# Mutating a minibinder against SdhE

The target is the FAD assembly factor SdhE from Hydrogenovibrio.

Target sequence: MYQLLTPTWQILTEELQRKALANACRRGNAETEVLLKPYVSQLKNEDERILFARLLEQEDQALFEWMMDEMQAPDEFRELIRNIRRHYLQVEGSF

Starting binder: SESEEEEEEENRREARRLMRKVRKQIKRFLRASGREAERVFFWIQVLLLRAKKAARRSGSKRLERQVRKLKRRAKKLERRL

Predicted complex (target, then binder):
């Protein structure tokens, strides 16, 4: 279980926060990592990085299911997941 | 080089594996409707993008052509959503 939002998080620079998030995108399944990792560069401010960190603290199975269908995700994550999915398709390859 | 050849062979296997998964998911897509069809179609897109990368890294133009053909088939199916 990942813990990202510790007291140490508060003293990290933006660059270090992004590195911690990118590292935490490494999960037990390749599909979750493939979708999540490209999005780290799209997080514009700390509020967005904190929300992303909370998403990454979720269980692997739940995260995978939500990535496949954002309507199954808690309301707080739904728009973020929708944006992650859209970004992946736009940047990694035109369909 | 020897390690380059091994990596290319691994990518050829990966590309073929991913294409088989795409074909399986296309069959599921054709039987699905509503939210299920949308979920399966997103999965198809992810698998195709991964297959494209593996085929490109494999050094096989044949595999690249096969992935492009499968992508075009999947793109036609998008109209059913």
């Amino acid at each position: 279980m990942y813990q990202l939002l510790t007291p140490t998080w508060q003293i990290l620079t933006e660059e270090l926060q992004r590195k911690a998030l990118a590292n935490a995108c490494r999960r037990g399944n390749a599909e979750t990592e493939v979708l999540l990792k490209p999005y780290v560069s799209q997080l514009k401010n700390e509020d967005e990085r904190i929300l992303f960190a909370r998403l990454l603290e979720q269980e692997d199975q739940a995260l995978f299911e939500w990535m496949m269908d954002e309507m199954q995700a808690p309301d707080e994550f739904r728009e973020l997941i929708r944006n992650i999915r859209r970004h992946y398709l736009q940047v990694e390859g035109s369909f | 080089s020897e390690s380059e050849e091994e990596e290319e062979e691994e990518n050829r296997r990966e590309a073929r594996r991913l294409m088989r998964k795409v074909r399986k998911q296309i069959k599921r897509f054709l039987r699905a409707s509503g939210r299920e069809a949308e979920r399966v179609f997103f999965w198809i897109q992810v698998l195709l993008l991964r297959a494209k990368k593996a085929a490109r890294r494999s050094g096989s133009k044949r595999l690249e052509r096969q992935v492009r053909k499968l992508k075009r088939r999947a793109k036609k199916l998008e109209r059913r959503l």

All structures and binding outcomes here are computed predictions, and none has been checked by experiment.

## Trial 1: L49F

Leu49, on the binder's second helix, lies against the target's Tyr88, Glu92 and Gly93. Replacing it with phenylalanine is predicted to weaken binding, so leucine stays. The ring keeps Tyr88 and Glu92 but loses Gly93. Binder Lys53 also loses its salt bridge to Glu92, and binder Lys71 its hydrogen bond to the backbone of target Ser94. The larger side chain probably displaces the target's C-terminal segment.

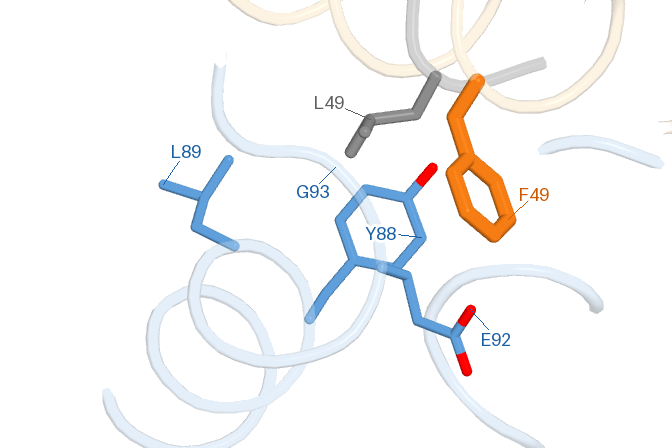
L49F beside target Tyr88, Leu89, Glu92 and Gly93, with the old side chain gray, the new one orange and target residues blue. Here and below, any dashes link polar atoms that lie close in one sampled model; the description keeps to bonds found in a majority of the models.

## Trial 2: F42H

Binder Phe42, also on helix 2, sits among the target's Leu35, Met68, Arg85 and Leu89. Histidine here is expected to hurt badly and is not kept. The variant cannot be placed reliably on the target, so its contacts are unknown. A smaller, polar ring is probably a poor match for this largely hydrophobic patch.

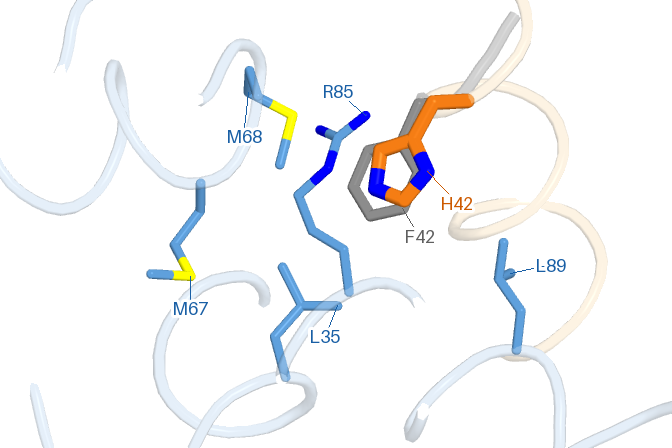
F42H laid onto the parent's pose, with target Leu35, Met67, Met68, Arg85 and Leu89.

## Trial 3: V46A

One helical turn along, binder Val46 touches the target's Tyr88. Trimming it to alanine is predicted to diminish binding sharply, and the parent sequence stands. No dependable model of the complex emerges. Losing the valine's methyl groups may leave a cavity in the middle of the binding face.

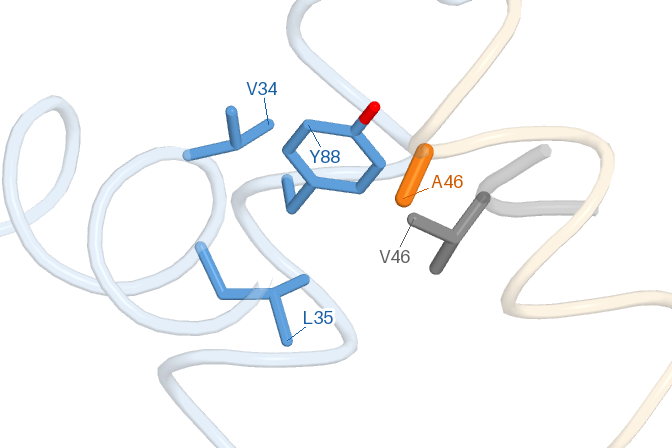
V46A with target Val34, Leu35 and Tyr88.

## Trial 4: V22A

Val22 belongs to the binder's first helix and has no persistent contact with the target. Alanine in its place is predicted to strengthen binding, and this variant becomes the parent sequence.

Ala22 does not engage the target either. Elsewhere, binder Leu49 loses touch with target Gly93, and binder Lys71 gives up its hydrogen bond to the target's Ser94 backbone, so the contacts do not explain the gain. Alanine favors helices more than β-branched valine does, and it may help the binder's own fold.

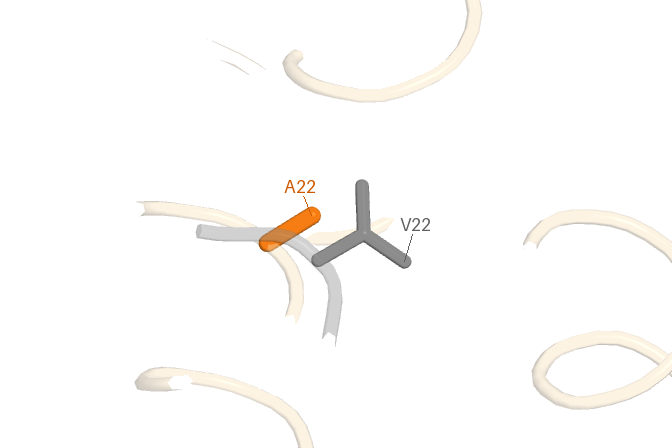
V22A, with no target residue near enough to be drawn.

## Trial 5: W43F

Trp43, on binder helix 2, rests against the target's Glu31, Phe64 and Met68. The mutation to phenylalanine is predicted to boost binding greatly, and it joins V22A in the parent sequence.

Phe43 keeps the same partners, while binder Val46 now reaches target Glu31 as well. A single ring seems to cover this surface adequately, and shedding the bulk of the indole may let the helix settle more snugly against the target.

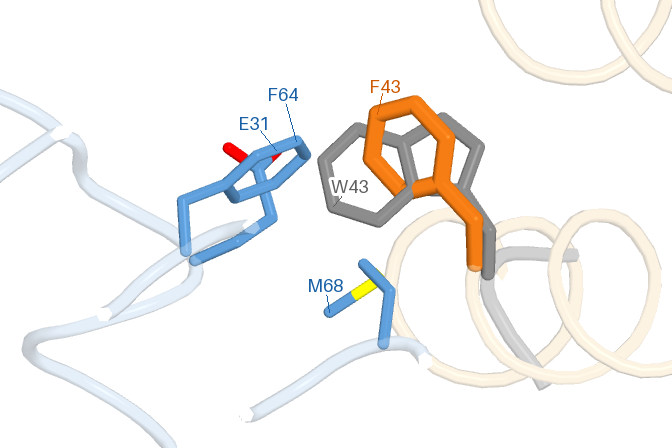
W43F with target Glu31, Phe64 and Met68.

## Trial 6: F42H

Histidine replaces binder Phe42 again, now with Ala22 and Phe43 in place. The original ring still contacts target Leu35, Met68, Arg85 and Leu89. Once more the mutation is predicted to weaken binding severely, and it is dropped. The binder's position becomes uncertain, suggesting that the gain next door cannot make up for a polar ring in this patch.

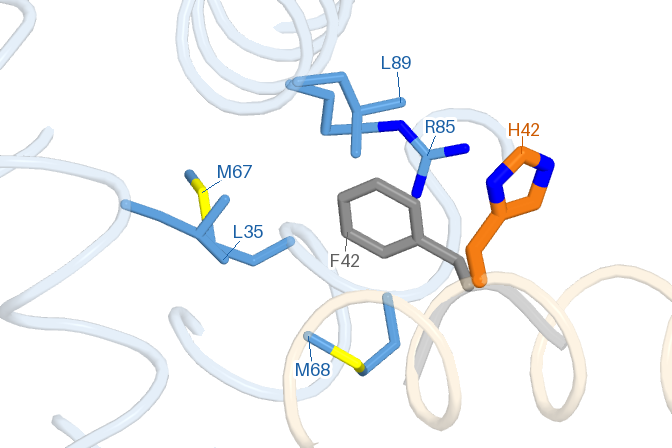
F42H superimposed on the parent's pose, with target Leu35, Met67, Met68, Arg85 and Leu89.

## Trial 7: K21R

Lys21, on binder helix 1, only grazes the target's Glu31. With arginine, predicted binding is essentially unchanged, so lysine is retained. Arg21 does form a salt bridge with Glu31. That carboxylate already pairs with binder Arg50, however, and another partner may barely repay the cost of immobilizing a long side chain.

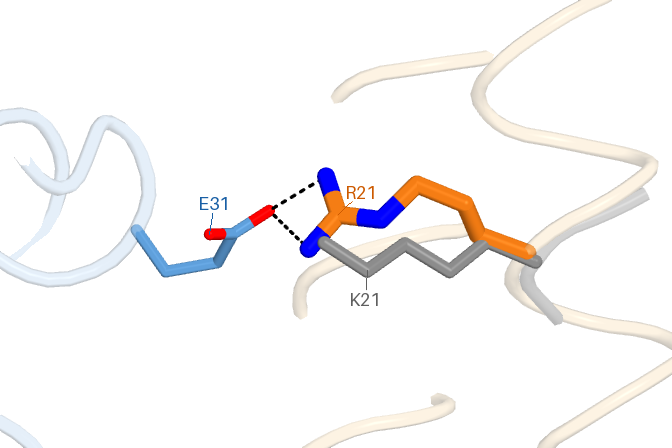
K21R with target Glu31.

## Trial 8: R35Y

Binder Arg35, early in helix 2, forms a salt bridge with target Asp69 and leans on Met71. Swapping it for tyrosine is expected to hurt, and arginine stays. Tyr35 makes no lasting contact with the target. The likely reason is that arginine offers both a charge for the aspartate and a flexible stem for the methionine, which a rigid, neutral ring cannot reproduce.

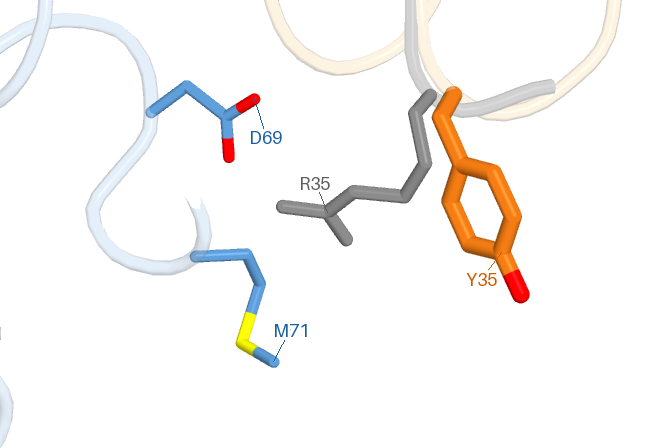
R35Y with target Asp69 and Met71.

## Trial 9: K75A

On the binder's third helix, Lys75 lies alongside Phe95, the target's last residue. Cutting it back to alanine makes no appreciable difference to predicted binding, and the mutation is not adopted. Ala75 no longer holds a contact with the target. The lysine appears dispensable, perhaps because other binder side chains also surround Phe95.

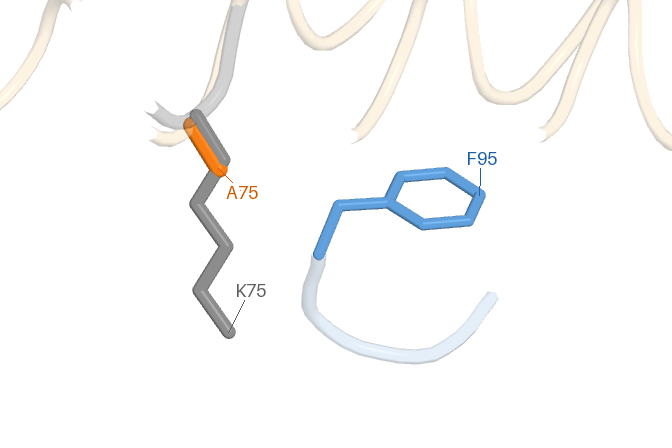
K75A with target Phe95.

## Trial 10: K71L

Binder Lys71, a turn earlier on helix 3, also touches target Phe95. Leucine is expected neither to help nor to hurt, leaving the parent sequence as it is. Leu71 maintains the contact with Phe95, while binder Leu48 loses its own. Either side chain at position 71 can offer aliphatic carbons to the ring, so the mutation may simply redistribute the packing.

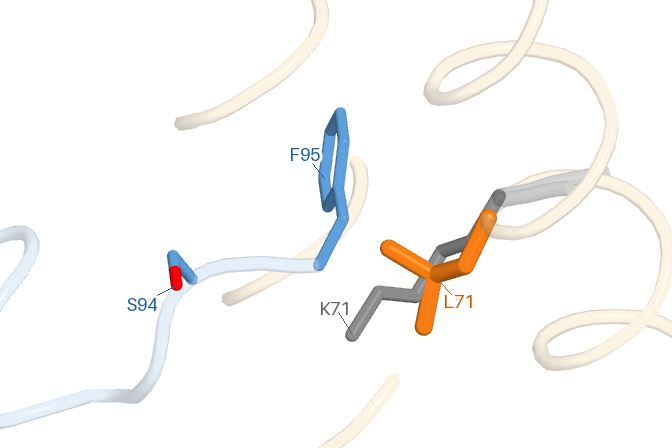
K71L with target Ser94 and Phe95.

## Trial 11: F42Y

This mutation adds a hydroxyl to binder Phe42, the ring nestled among target Leu35, Met68, Arg85 and Leu89. It is predicted to diminish binding drastically and is discarded. The model no longer settles on a trustworthy arrangement of the complex. There may be no room at the tip of the ring, or the hydroxyl may have to shed water without finding a hydrogen-bond partner.

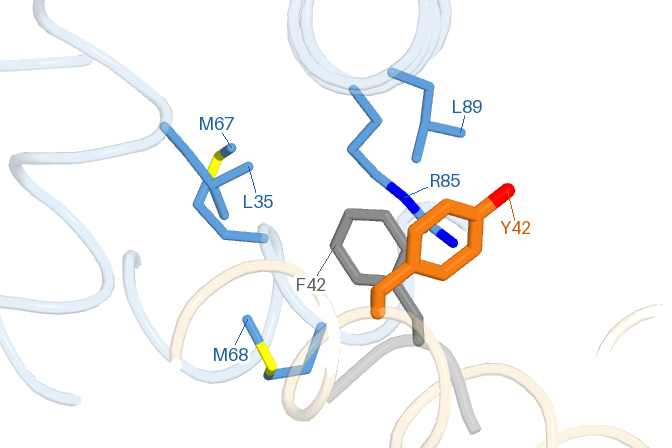
F42Y with target Leu35, Met67, Met68, Arg85 and Leu89.

## Trial 12: K21I

Binder Lys21, with its glancing approach to target Glu31, now becomes isoleucine. This is expected to hurt a great deal, so lysine remains. The binding mode becomes uncertain, which so slight a contact hardly explains. Since arginine is tolerated, the position may need a positive charge near Glu31, or a β-branched hydrophobic residue may disturb helix 1.

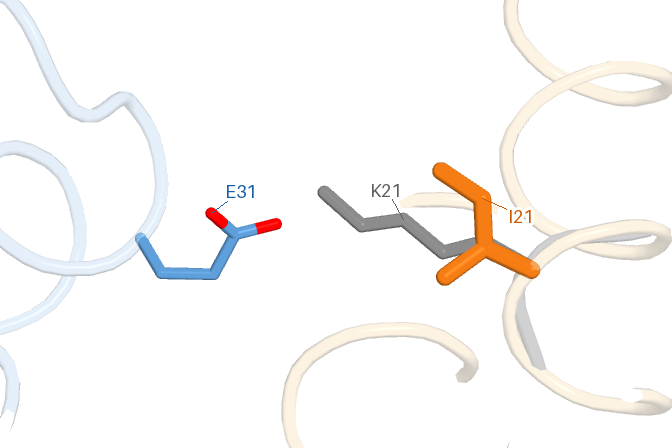
K21I laid onto the parent's pose, with target Glu31.

## Trial 13: L47R

Leu47, on binder helix 2, makes only marginal contact with target Glu31. Arginine at this position is predicted to weaken binding and is not carried forward. Arg47 gains a salt bridge to Glu31, so the new contact alone does not account for the result. Leucine may support the binder's own packing, or the added charge may sit uncomfortably close to binder Arg50 and Lys21.

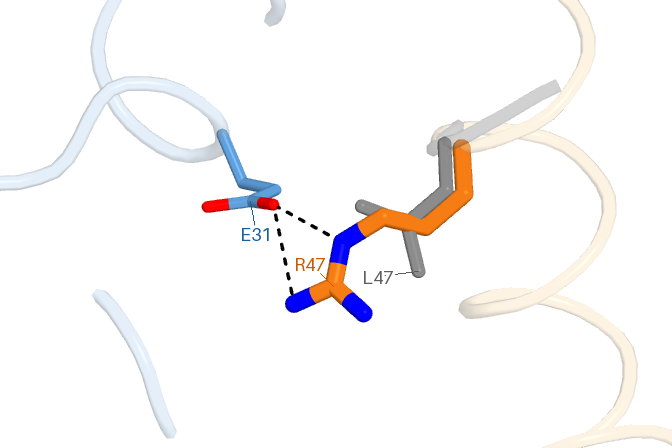
L47R with target Glu31.

## Trial 14: R50Y

Binder Arg50 reaches from helix 2 to form a salt bridge with target Glu31, and it also lies against Val34. Tyrosine is predicted to diminish binding steeply, so the parent sequence keeps arginine. The variant's placement is too doubtful to read contacts from. Losing the charge pair is the likeliest cause, although the ring may also fit poorly beside Val34.

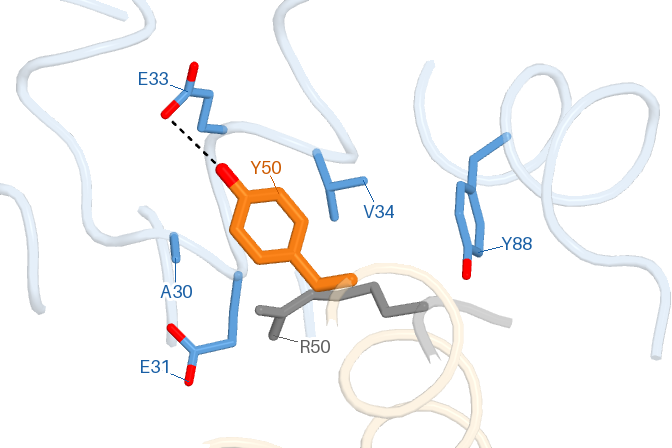
R50Y with target Ala30, Glu31, Glu33, Val34 and Tyr88.

## Trial 15: L48P

Leu48 sits within binder helix 2 and contacts target Phe95. A proline there is expected to hurt severely and is rejected. No convincing complex is obtained. Proline lacks the amide hydrogen that a helix needs, so it probably distorts the main binding helix. The Leu48 contact disappears in K71L at no evident cost, which also points to the backbone.

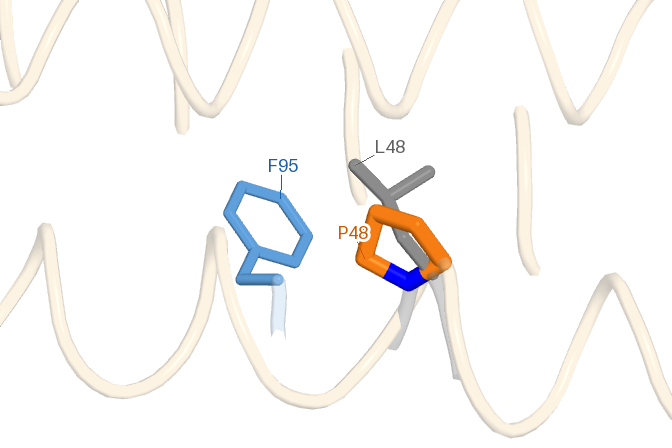
L48P superimposed on the parent's pose, with target Phe95.

## Trial 16: F42I

Isoleucine puts an aliphatic side chain where binder Phe42 meets target Leu35, Met68, Arg85 and Leu89. The mutation is predicted to weaken binding greatly, and phenylalanine stays. As with histidine and tyrosine, the binder has no well-defined position on the target. Hydrophobicity alone seems insufficient: the site apparently needs the reach and flat shape of a nonpolar ring.

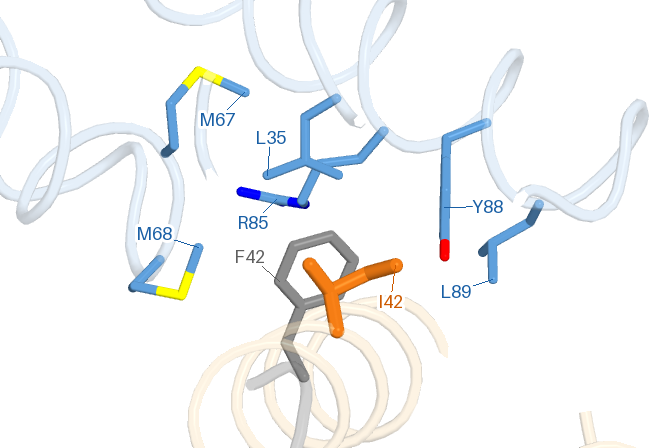
F42I with target Leu35, Met67, Met68, Arg85, Tyr88 and Leu89.

## Trial 17: F43Y

Binder Phe43 contacts target Glu31, Phe64 and Met68. Changing it to tyrosine leaves predicted binding about level, and the parent sequence keeps phenylalanine. Tyr43 touches the same residues. Unlike position 42, this site accommodates a hydroxyl, possibly because the tip of the ring has access to solvent.

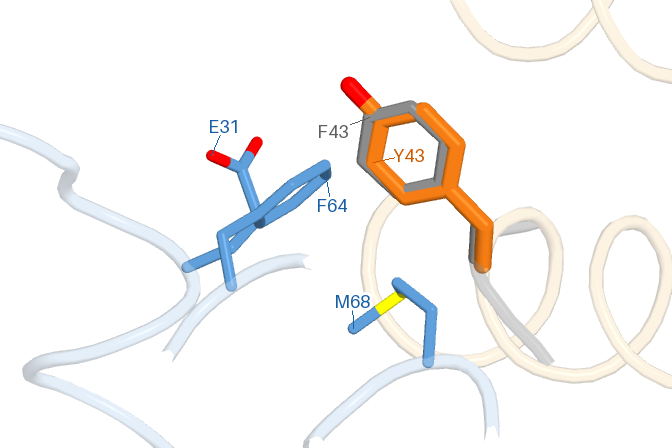
F43Y with target Glu31, Phe64 and Met68.

## Trial 18: E38R

Glu38 is on binder helix 2 but has no stable contact with the target. Reversing its charge with arginine is expected to have little effect on binding, and the mutation is left out. Arg38 finds no regular partner on the target either, although binder Arg35 gains some packing against target Asp69. Position 38 probably lies too far from the target for its charge to matter much.

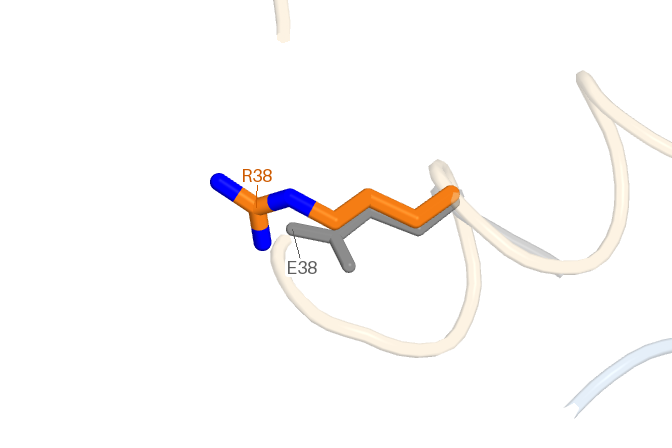
E38R, with no target residue near enough to be drawn.

## The design with V22A and W43F

The best design overall is the one from trial 5. Its two mutations, V22A and W43F, together are predicted to strengthen binding greatly over the start, and its interface is modelled with confidence.

Final sequence: SESEEEEEEENRREARRLMRKARKQIKRFLRASGREAERVFFFIQVLLLRAKKAARRSGSKRLERQVRKLKRRAKKLERRL

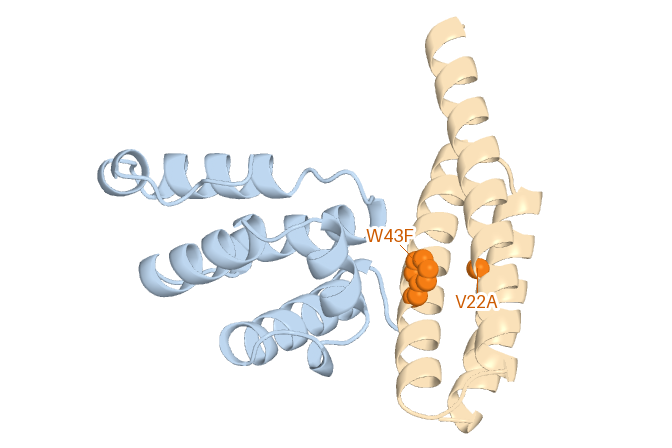
The whole final complex, with the target pale blue, the binder pale orange and the side chains changed by V22A and W43F as orange spheres.

## What SdhE wants from a binder

The predictions favor an unbroken helix 2 with a closely fitted hydrophobic center. Binder position 42 calls for phenylalanine against target Leu35, Met68, Arg85 and Leu89. Position 43 prefers a single aromatic ring, phenylalanine or tyrosine, to tryptophan against target Glu31, Phe64 and Met68. Near target Tyr88, binder Val46 does much better than alanine, and Leu49 better than phenylalanine.

Around that center, the models favor positive side chains facing the target's acidic ones: binder Arg35 with Asp69, and Arg50 with Glu31. Binder Lys53 pairs with target Glu92 too, though it is never mutated. Target Phe95 is surrounded by binder Phe41, Gln45, Leu48, Lys71, Ala74 and Lys75, where leucine at 71 or alanine at 75 is tolerated. On helix 1, the predictions favor lysine or arginine at 21 and alanine at 22, the latter for reasons the contacts do not reveal.

The changes to avoid, on these predictions, are histidine, tyrosine or isoleucine at 42, tyrosine in place of either salt-bridging arginine, isoleucine at 21 and proline within the binding helix. Extra salt bridges to target Glu31 bring no predicted benefit: arginine at 21 makes little difference, and at 47 it is expected to hurt.